An arginine on the surface of Importin 13 stands out at this site, with acidic side chains and a leucine-rich patch around it. The binder is a 93-residue helical minibinder. Nothing here is measured: every structure and every effect is a computed prediction.

Target: MSPLTPPLGVLACSLQTELLPHCGDIPRVGQVVQEDGKLLLQAVLEAIGGQSSRSLMDQFADVLFSLNKHCFALLTVWLKEVLQPPGFPSSRVSAEQKETFSQQILRERVNKRRVKEIVKEFTLLCRGLHGTEYAAEY

Starting binder: MSEENLKRILIDGGIFAAYVAEMSKRGQKRVAERVARKSSREVLKAFFVGSIMSASFDISEELRKELKGKSDEELEEMLFKKLDEVVEALRAQ

Backbone model:
């Protein structure tokens, strides 16, 4: 994320993951999510494309699943907007790979395990590790 | 806002995120609902945005050791005590 300092290790998304279910029934939560949820998505994708620990990939998948479940219409727009610039979240991923990732996330509304696999695969692509011996460590 | 106050807000956001991450899933859901229902819009925004912005600062092994083994109830009490301190500090500005 451009306005944040570089990630140093842990982006803990548990609070955001569990606040998102309330955006429909508590207006103050819905308003904050509408105003700042794109920032959350951008931070998660930047961490995926950067140097964050592989141990955080499950947390990133959880927040993406929660966004998809509770903020689907917003997430559809935010994914398009956040992934539009070339080179984000990594110069190693093409526009086609980013579109494939977006559609895979948006289509996966029930199966958290599948979301985890989608996130791990995209992380490998972003970091240039797909098809290498290091892929098994993810 | 002074550089010291900005750094403190970023560190506090990371501490809140660490408290919640140490809870069980049931505890995380309960605390998130409590924050959602009882906090002002400004506090919710600080929680949501501040923890994102502070994710890279000073969540030390010492903090994780302090939190390890605490019950969901203890972590919730610590979190809301710290939250009150942050709210009072923000009002003093």

In the starting model, the target's Arg28 hydrogen-bonds to the binder's backbone at Ala36, Arg37 and Ser39. The binder's third helix lays Leu44, Phe47, Phe48 and Ile52 against the target, while its Arg41 and Lys45 pair with target acids. Each variant is built on the running best and compared with it.

The predicted affinity conferred by p.Leu6Lys exceeds that of the running best, here the starting design. Neither side chain at this first-helix position touches the target steadily, although the binder's Arg64 picks up the target's Leu4. Lysine may suit the binder's own surface better, but the contacts give no direct explanation. The edit is carried forward.

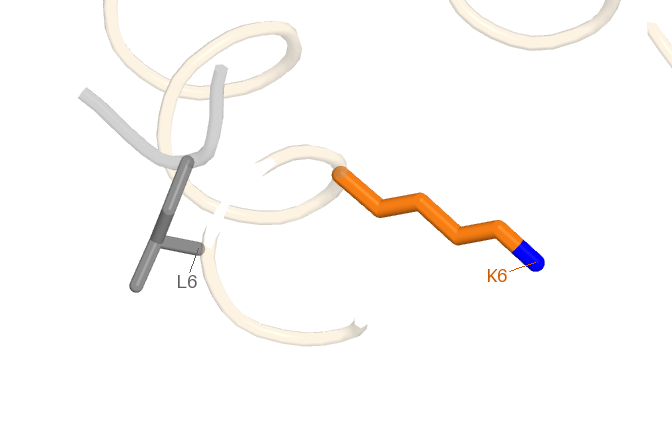
Close-up of p.Leu6Lys, with the old binder laid onto the new pose, the old side chain gray and the new one orange; target residues, blue in these views, are too distant to appear. In every panel, a dashed line is a polar contact in that particular model; the discussion ignores those that don't recur across predictions.

Here's the takeaway for p.Lys38Glu/p.Arg41Met/p.Ala55Pro: predicted binding deteriorates sharply. In the third helix, Met41 gives up arginine's salt bridge to the target's Glu35 and hydrogen bond to Gln31, resting instead against Arg28, Gln31 and Val32. Glu38 only grazes the target, the loop's Pro55 meets the target's Pro6, and the pose shifts. No single edit can be blamed.

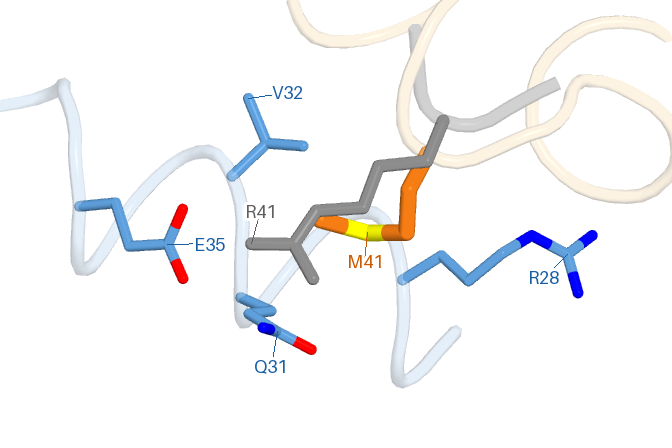
The p.Arg41Met edit with target Arg28, Gln31, Val32 and Glu35.

With p.Arg41Met alone, modelled affinity for the target worsens. Methionine lies against the target's Arg28 and Gln31 but cannot pair with Glu35, which suggests that arginine's charged tip matters. The drop is smaller than before, so the other two edits probably added to that loss.

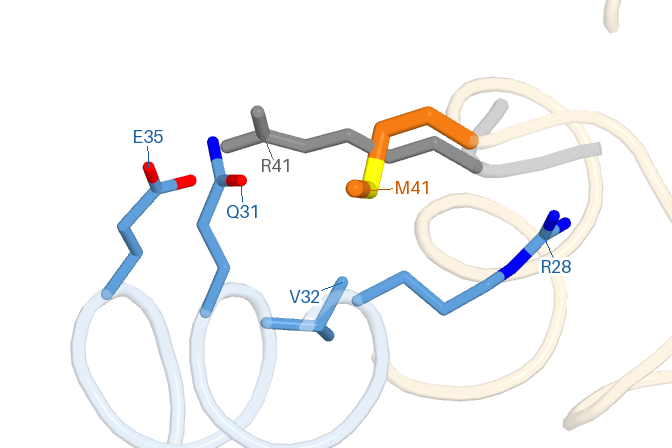
The lone p.Arg41Met edit beside target Arg28, Gln31, Val32 and Glu35.

The affinity predicted for p.Ser39Glu trails that of the running best by a wide margin. This loop residue loses its backbone hydrogen bond to the target's Arg28 and leans on Ile26 instead. An acid near an arginine sounds attractive, but no salt bridge forms, and serine may be what lets the loop present its backbone properly.

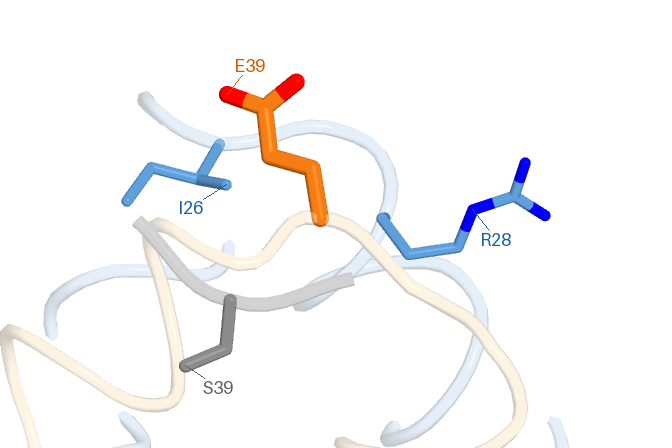
The p.Ser39Glu edit with target Ile26 and Arg28, the old binder laid onto the new pose.

For p.Ala21Lys, the takeaway is that computed binding deteriorates badly. Alanine in the first helix just brushes the target's Pro7, whereas lysine finds no stable partner and the pose moves. A long, charged side chain may not fit here.

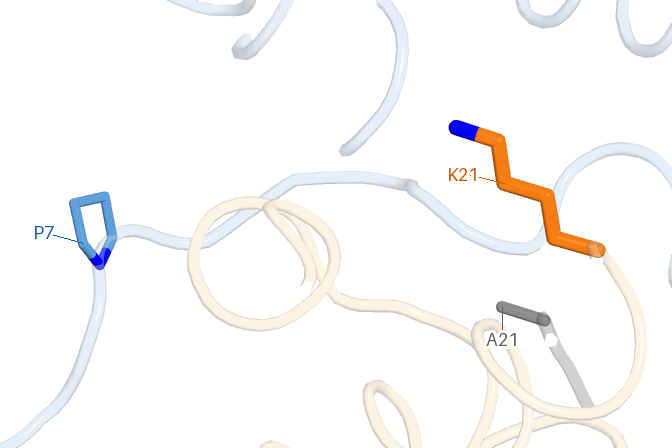
The p.Ala21Lys edit near target Pro7.

Next is p.Phe48Tyr/p.Val49His/p.Ser54Gln, and predicted affinity worsens greatly. Phe48 sits among the target's Gln16, Val32, Val33, Asp36, Gly37 and Leu40; tyrosine keeps most of these but trades Leu40 for Leu19. His49 loosens valine's contact with the target's Asp36, and Gln54 loses a faint touch on Leu8. A hydroxyl may be unwelcome in that largely nonpolar pocket, though the edits are not separated.

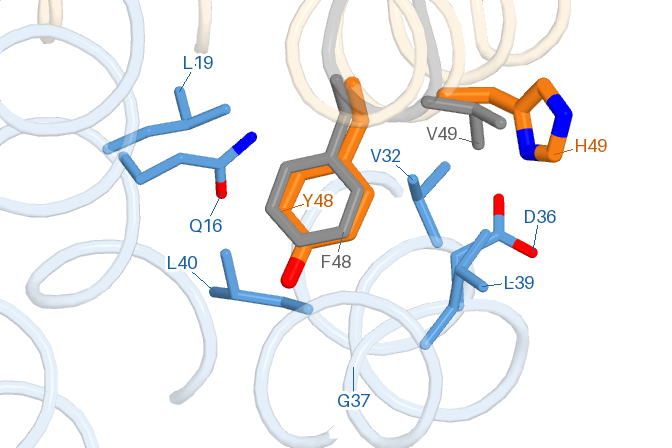
The p.Phe48Tyr/p.Val49His edits with target Gln16, Leu19, Val32, Asp36, Gly37, Leu39 and Leu40.

The modelled affinity conferred by p.Phe16His/p.Phe47Trp/p.Phe57Asp falls short of the running best. Trp47 keeps the target's Leu15 but loses Leu19, while His16 and Asp57 make only glancing contacts. The binder's Leu44 also slips off the target's Val32. The larger ring may fit poorly, or the two polar replacements may weaken the binder's own packing.

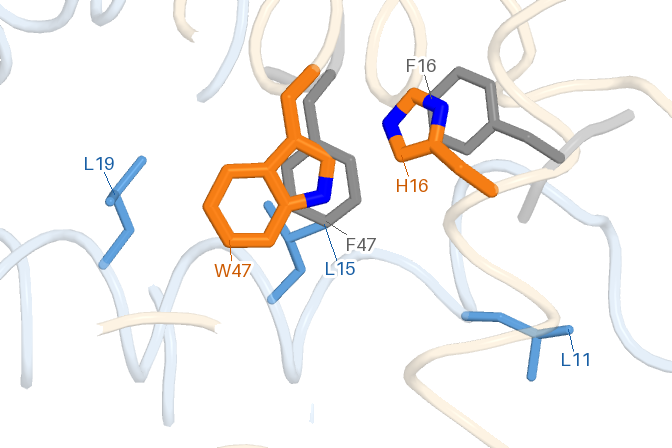
The p.Phe16His/p.Phe47Trp edits with target Leu11, Leu15 and Leu19.

The takeaway for p.Val49Tyr: predicted binding deteriorates steeply. Valine in the third helix rests against the target's Asp36, but tyrosine abandons it and scarcely reaches Leu39. Together with the earlier histidine, this suggests that rings sit badly here.

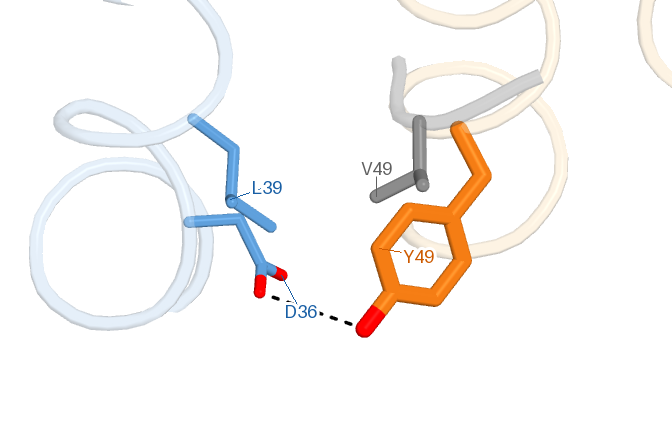
The p.Val49Tyr edit with target Asp36 and Leu39.

With p.Ala32Val/p.Ala36Gln/p.Glu61Phe, computed affinity worsens. In the second helix, Gln36 hydrogen-bonds to the backbone of the target's Glu18 and touches Leu19, His22, Ile26 and Val29, but the backbone bond to Arg28 disappears. Val32 meets the target's Glu18 more loosely than alanine does, and Phe61 has no lasting contact. The new contacts apparently fail to repay what is lost.

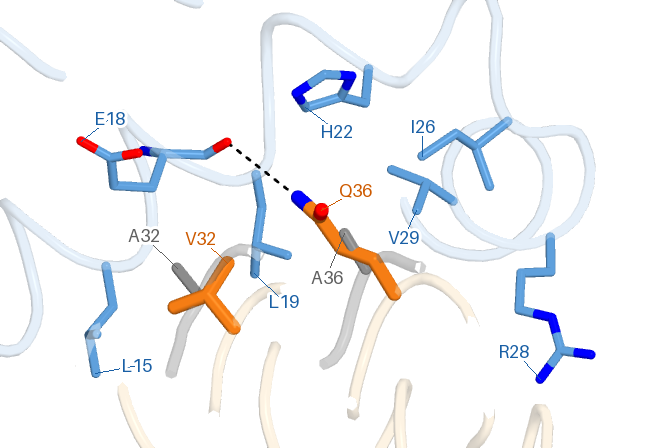
The p.Ala32Val/p.Ala36Gln edits among target Leu15, Glu18, Leu19, His22, Ile26, Arg28 and Val29.

The affinity expected from p.Lys29Asn/p.Phe47Leu/p.Phe57Leu exceeds that of the running best. The edited residues themselves do little: Asn29 grazes the target's Glu18 as lysine did, Leu47 merely brushes Leu15 where phenylalanine covered Leu15 and Leu19, and Leu57 loses a faint contact with Leu8. However, the pose shifts, bringing the binder's Ala17, Ala32 and Glu33 against the target's Leu15, Leu19 and His22, respectively, while Arg64 leaves the target's Leu4. Smaller side chains may let the first two helices settle closer. All three edits are carried forward, with the credit undivided.

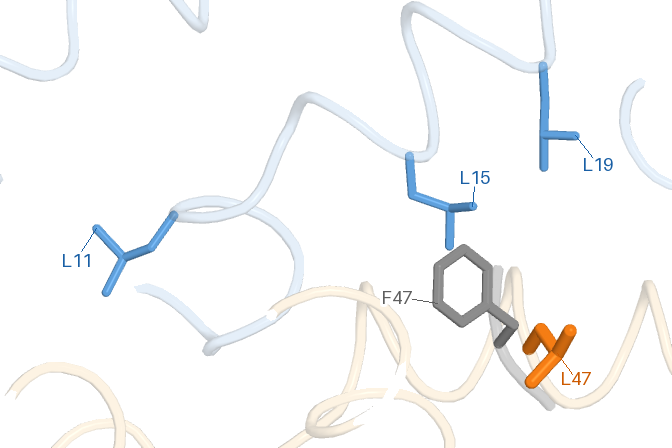
The p.Phe47Leu edit with target Leu11, Leu15 and Leu19.

Here's the takeaway for p.Gly14Thr: modelled binding deteriorates markedly. Neither residue holds a contact with the target, and elsewhere the binder's Arg41 gains a hydrogen bond to the target's Gln31 and its Ile59 reaches Leu11. These contacts don't explain the loss; perhaps the first helix has no room for a branched side chain.

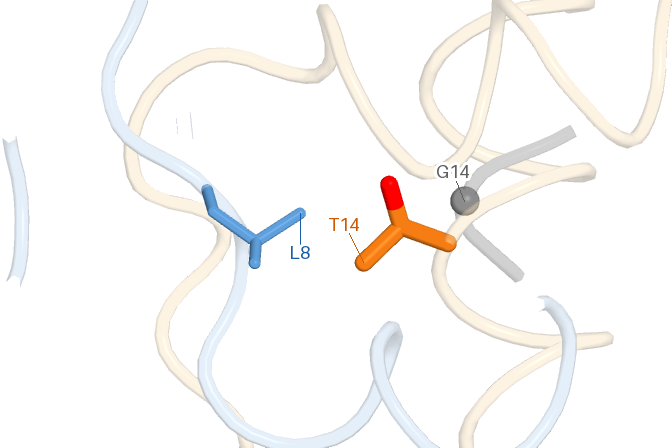
The p.Gly14Thr edit near target Leu8.

Then comes p.Glu33Gln/p.Ala36Gly/p.Lys38Met, with predicted affinity much worsened. No reliable pose emerges, so the new contacts are unknown. In the running best, Glu33 lies against the target's His22, Ala36 bonds to Arg28 through its backbone, and Lys38 skims that arginine. Glycine could loosen the second helix, but that is a guess.

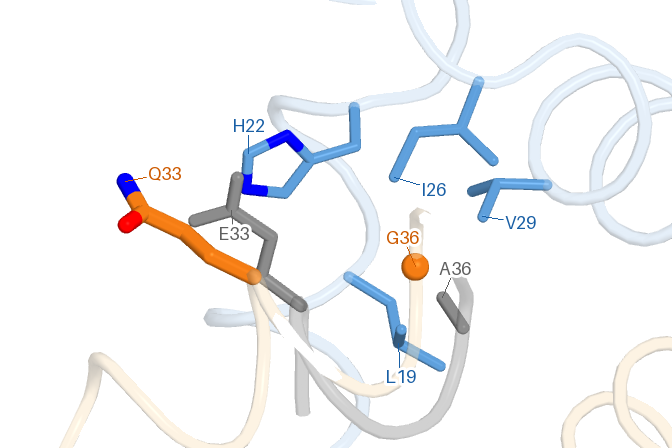
The p.Glu33Gln/p.Ala36Gly edits laid onto the earlier pose, with target Leu19, His22, Ile26 and Val29.

The computed affinity conferred by p.Ser40Glu/p.Phe48Asn/p.Ser56Trp lags far behind the running best. Again the binder cannot be placed with confidence. Both loop serines are marginal to the interface, so the natural suspect is Asn48, too small and polar to fill phenylalanine's pocket by the target's Val32, Val33 and Leu40. It is not tested alone.

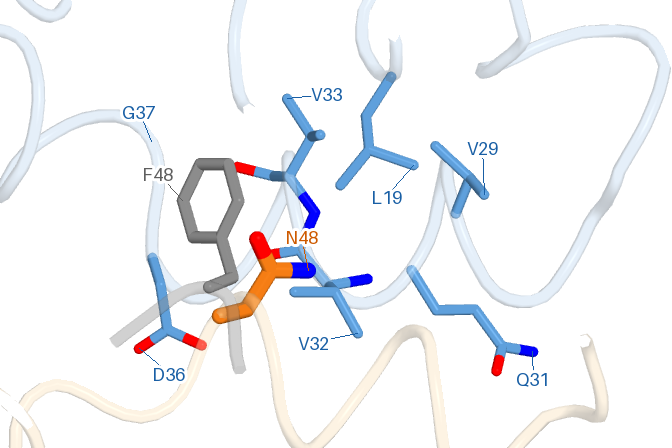
The p.Phe48Asn edit laid onto the earlier pose, with target Leu19, Val32, Val33, Asp36 and Gly37.

For p.Val31Leu/p.Arg37Phe/p.Arg41Glu, predicted binding deteriorates heavily. Phe37 forfeits arginine's salt bridge to the target's Asp25, its contact with Ile26 and its backbone bond to Arg28. Glu41 puts a negative charge beside the target's Glu35, its former partner, while Leu31 stays peripheral. Losing both charge pairs is a plausible cause.

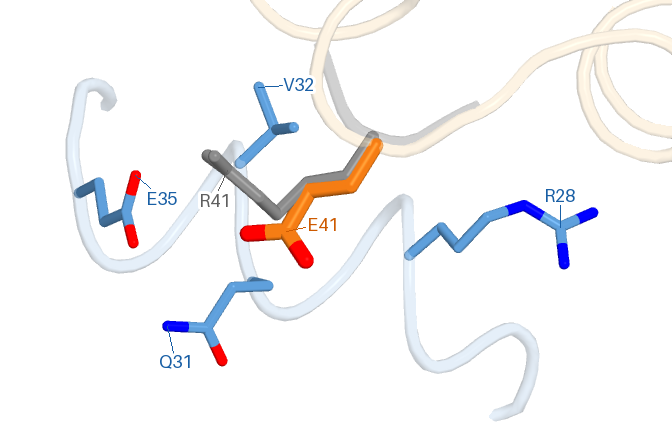
The p.Arg41Glu edit with target Arg28, Gln31, Val32 and Glu35.

With p.Arg41His/p.Leu44Tyr/p.Ile52Leu, modelled affinity worsens severely. The pose is too uncertain to read. These third-helix edits replace the partner of the target's Glu35, a leucine lying against Arg28, and the isoleucine covering Leu39 and Leu40. Histidine is short and mostly neutral and tyrosine is bulky, so either could contribute.

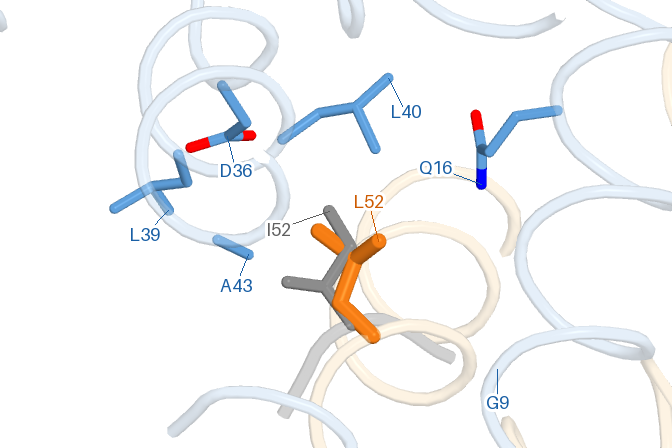
The p.Ile52Leu edit with target Gln16, Asp36, Leu39, Leu40 and Ala43.

The predicted affinity conferred by p.Ala36Leu is well below that of the running best. Leucine keeps the backbone bond to the target's Arg28 and reaches Leu19. Meanwhile the binder's Ala32 loses that same Leu19, and its Phe48 exchanges the target's Val33 for Leu19. Extra bulk at position 36 seems to disturb its neighbors' fit, consistent with the glutamine variant.

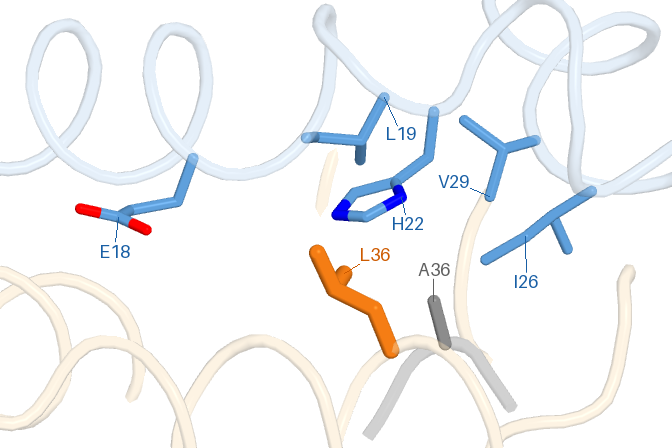
The p.Ala36Leu edit with target Glu18, Leu19, His22, Ile26 and Val29.

The takeaway for p.Val31Ala/p.Lys45Leu/p.Ile52Met is that computed binding deteriorates drastically. There is no trustworthy pose. Lys45 normally lies along the target's Val32 and bridges both Glu35 and Asp36, a charge pairing leucine cannot supply. Met52 also alters the side chain facing the target's Leu39 and Leu40, whereas position 31 is marginal, so the cause remains open.

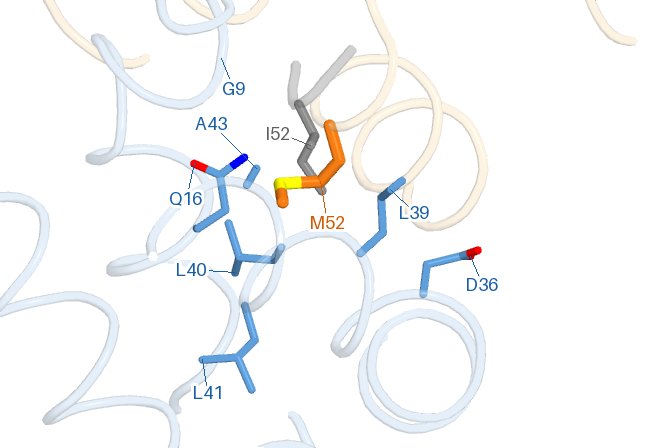
The p.Ile52Met edit laid onto the earlier pose, with target Gln16, Asp36, Leu39, Leu40 and Ala43.

For p.Ser24Asn/p.Leu47Ile/p.Met53Tyr, predicted affinity worsens substantially. Asn24 gains a hydrogen bond to the target's Glu18, and Ile47 brushes Leu15 much as leucine does. Tyr53 contacts the target's Leu4 in place of methionine's partner, Leu39. That lost nonpolar contact may matter, as may isoleucine's branching within a helix.

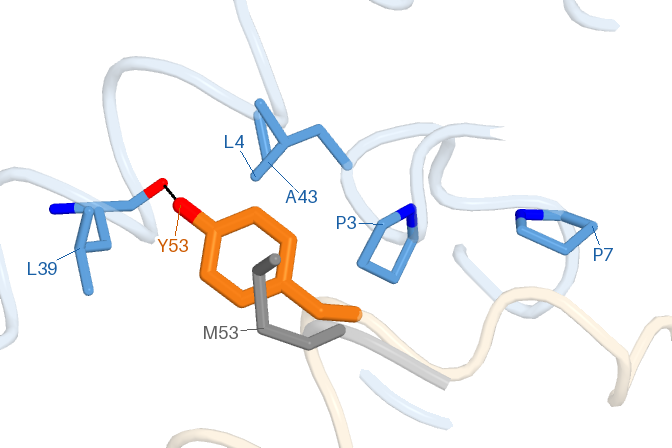
The p.Met53Tyr edit with target Pro3, Leu4, Pro7, Leu39 and Ala43.

The modelled affinity conferred by p.Ser24Val about equals that of the running best. Serine in the first helix only skims the target's Ser14 and Glu18, while valine rests against Glu18, and the binder's Arg41 adds a hydrogen bond to the target's Gln31. The position appears tolerant of this swap, but the edit is not kept.

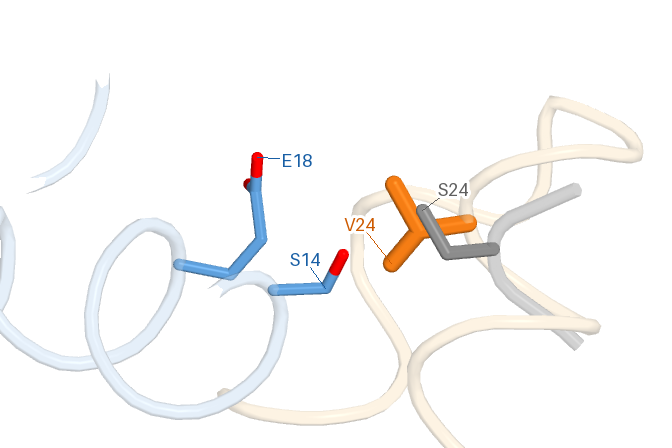
The p.Ser24Val edit with target Ser14 and Glu18.

The best design overall carries p.Leu6Lys/p.Lys29Asn/p.Phe47Leu/p.Phe57Leu. It is predicted to bind far better than the start, with a confidently modelled interface.

Final binder: MSEENKKRILIDGGIFAAYVAEMSKRGQNRVAERVARKSSREVLKALFVGSIMSASLDISEELRKELKGKSDEELEEMLFKKLDEVVEALRAQ

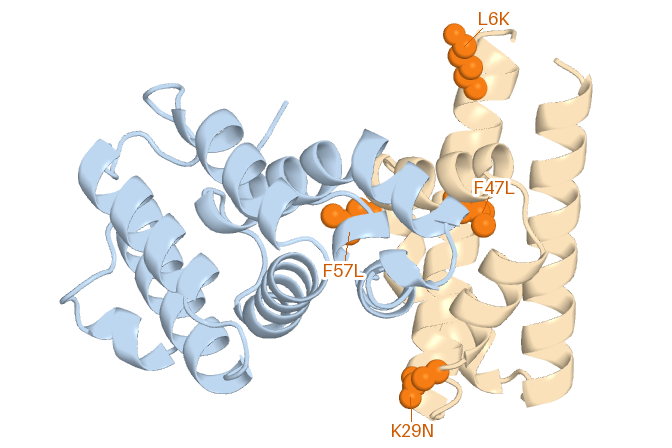
The whole final complex, with the target pale blue, the binder pale orange and side chains that differ from the start as orange spheres.

For this target, the predictions favor a binder that offers backbone hydrogen bonds to Arg28 from positions 36, 37 and 39, with alanine at 36 and serine at 39. They favor long, positive side chains facing the target's acids: Arg37 for Asp25, Arg41 for Glu35, and Lys45 for Glu35 and Asp36. Of these three, only Arg41 is tested alone.

The favored nonpolar face has Phe48 in the pocket by the target's Val32, Val33 and Leu40, compact Val49 against Asp36, and Ile52 and Met53 over Leu39, although the evidence for 48, 52 and 53 comes from combined edits. The binder's Leu44 flanks the target's Arg28 and its Ser51 bonds to Gln16. Its small Ala17, Val20 and Ala32 cover the target's Leu15 and Leu19, in a design with leucines at 47 and 57.

The predictions argue against added bulk at binder positions 14, 21, 36 and 49, glutamate at 39, and losing the positive charge at 41. An extra contact is a poor reason to keep an edit if it disturbs the fit around it.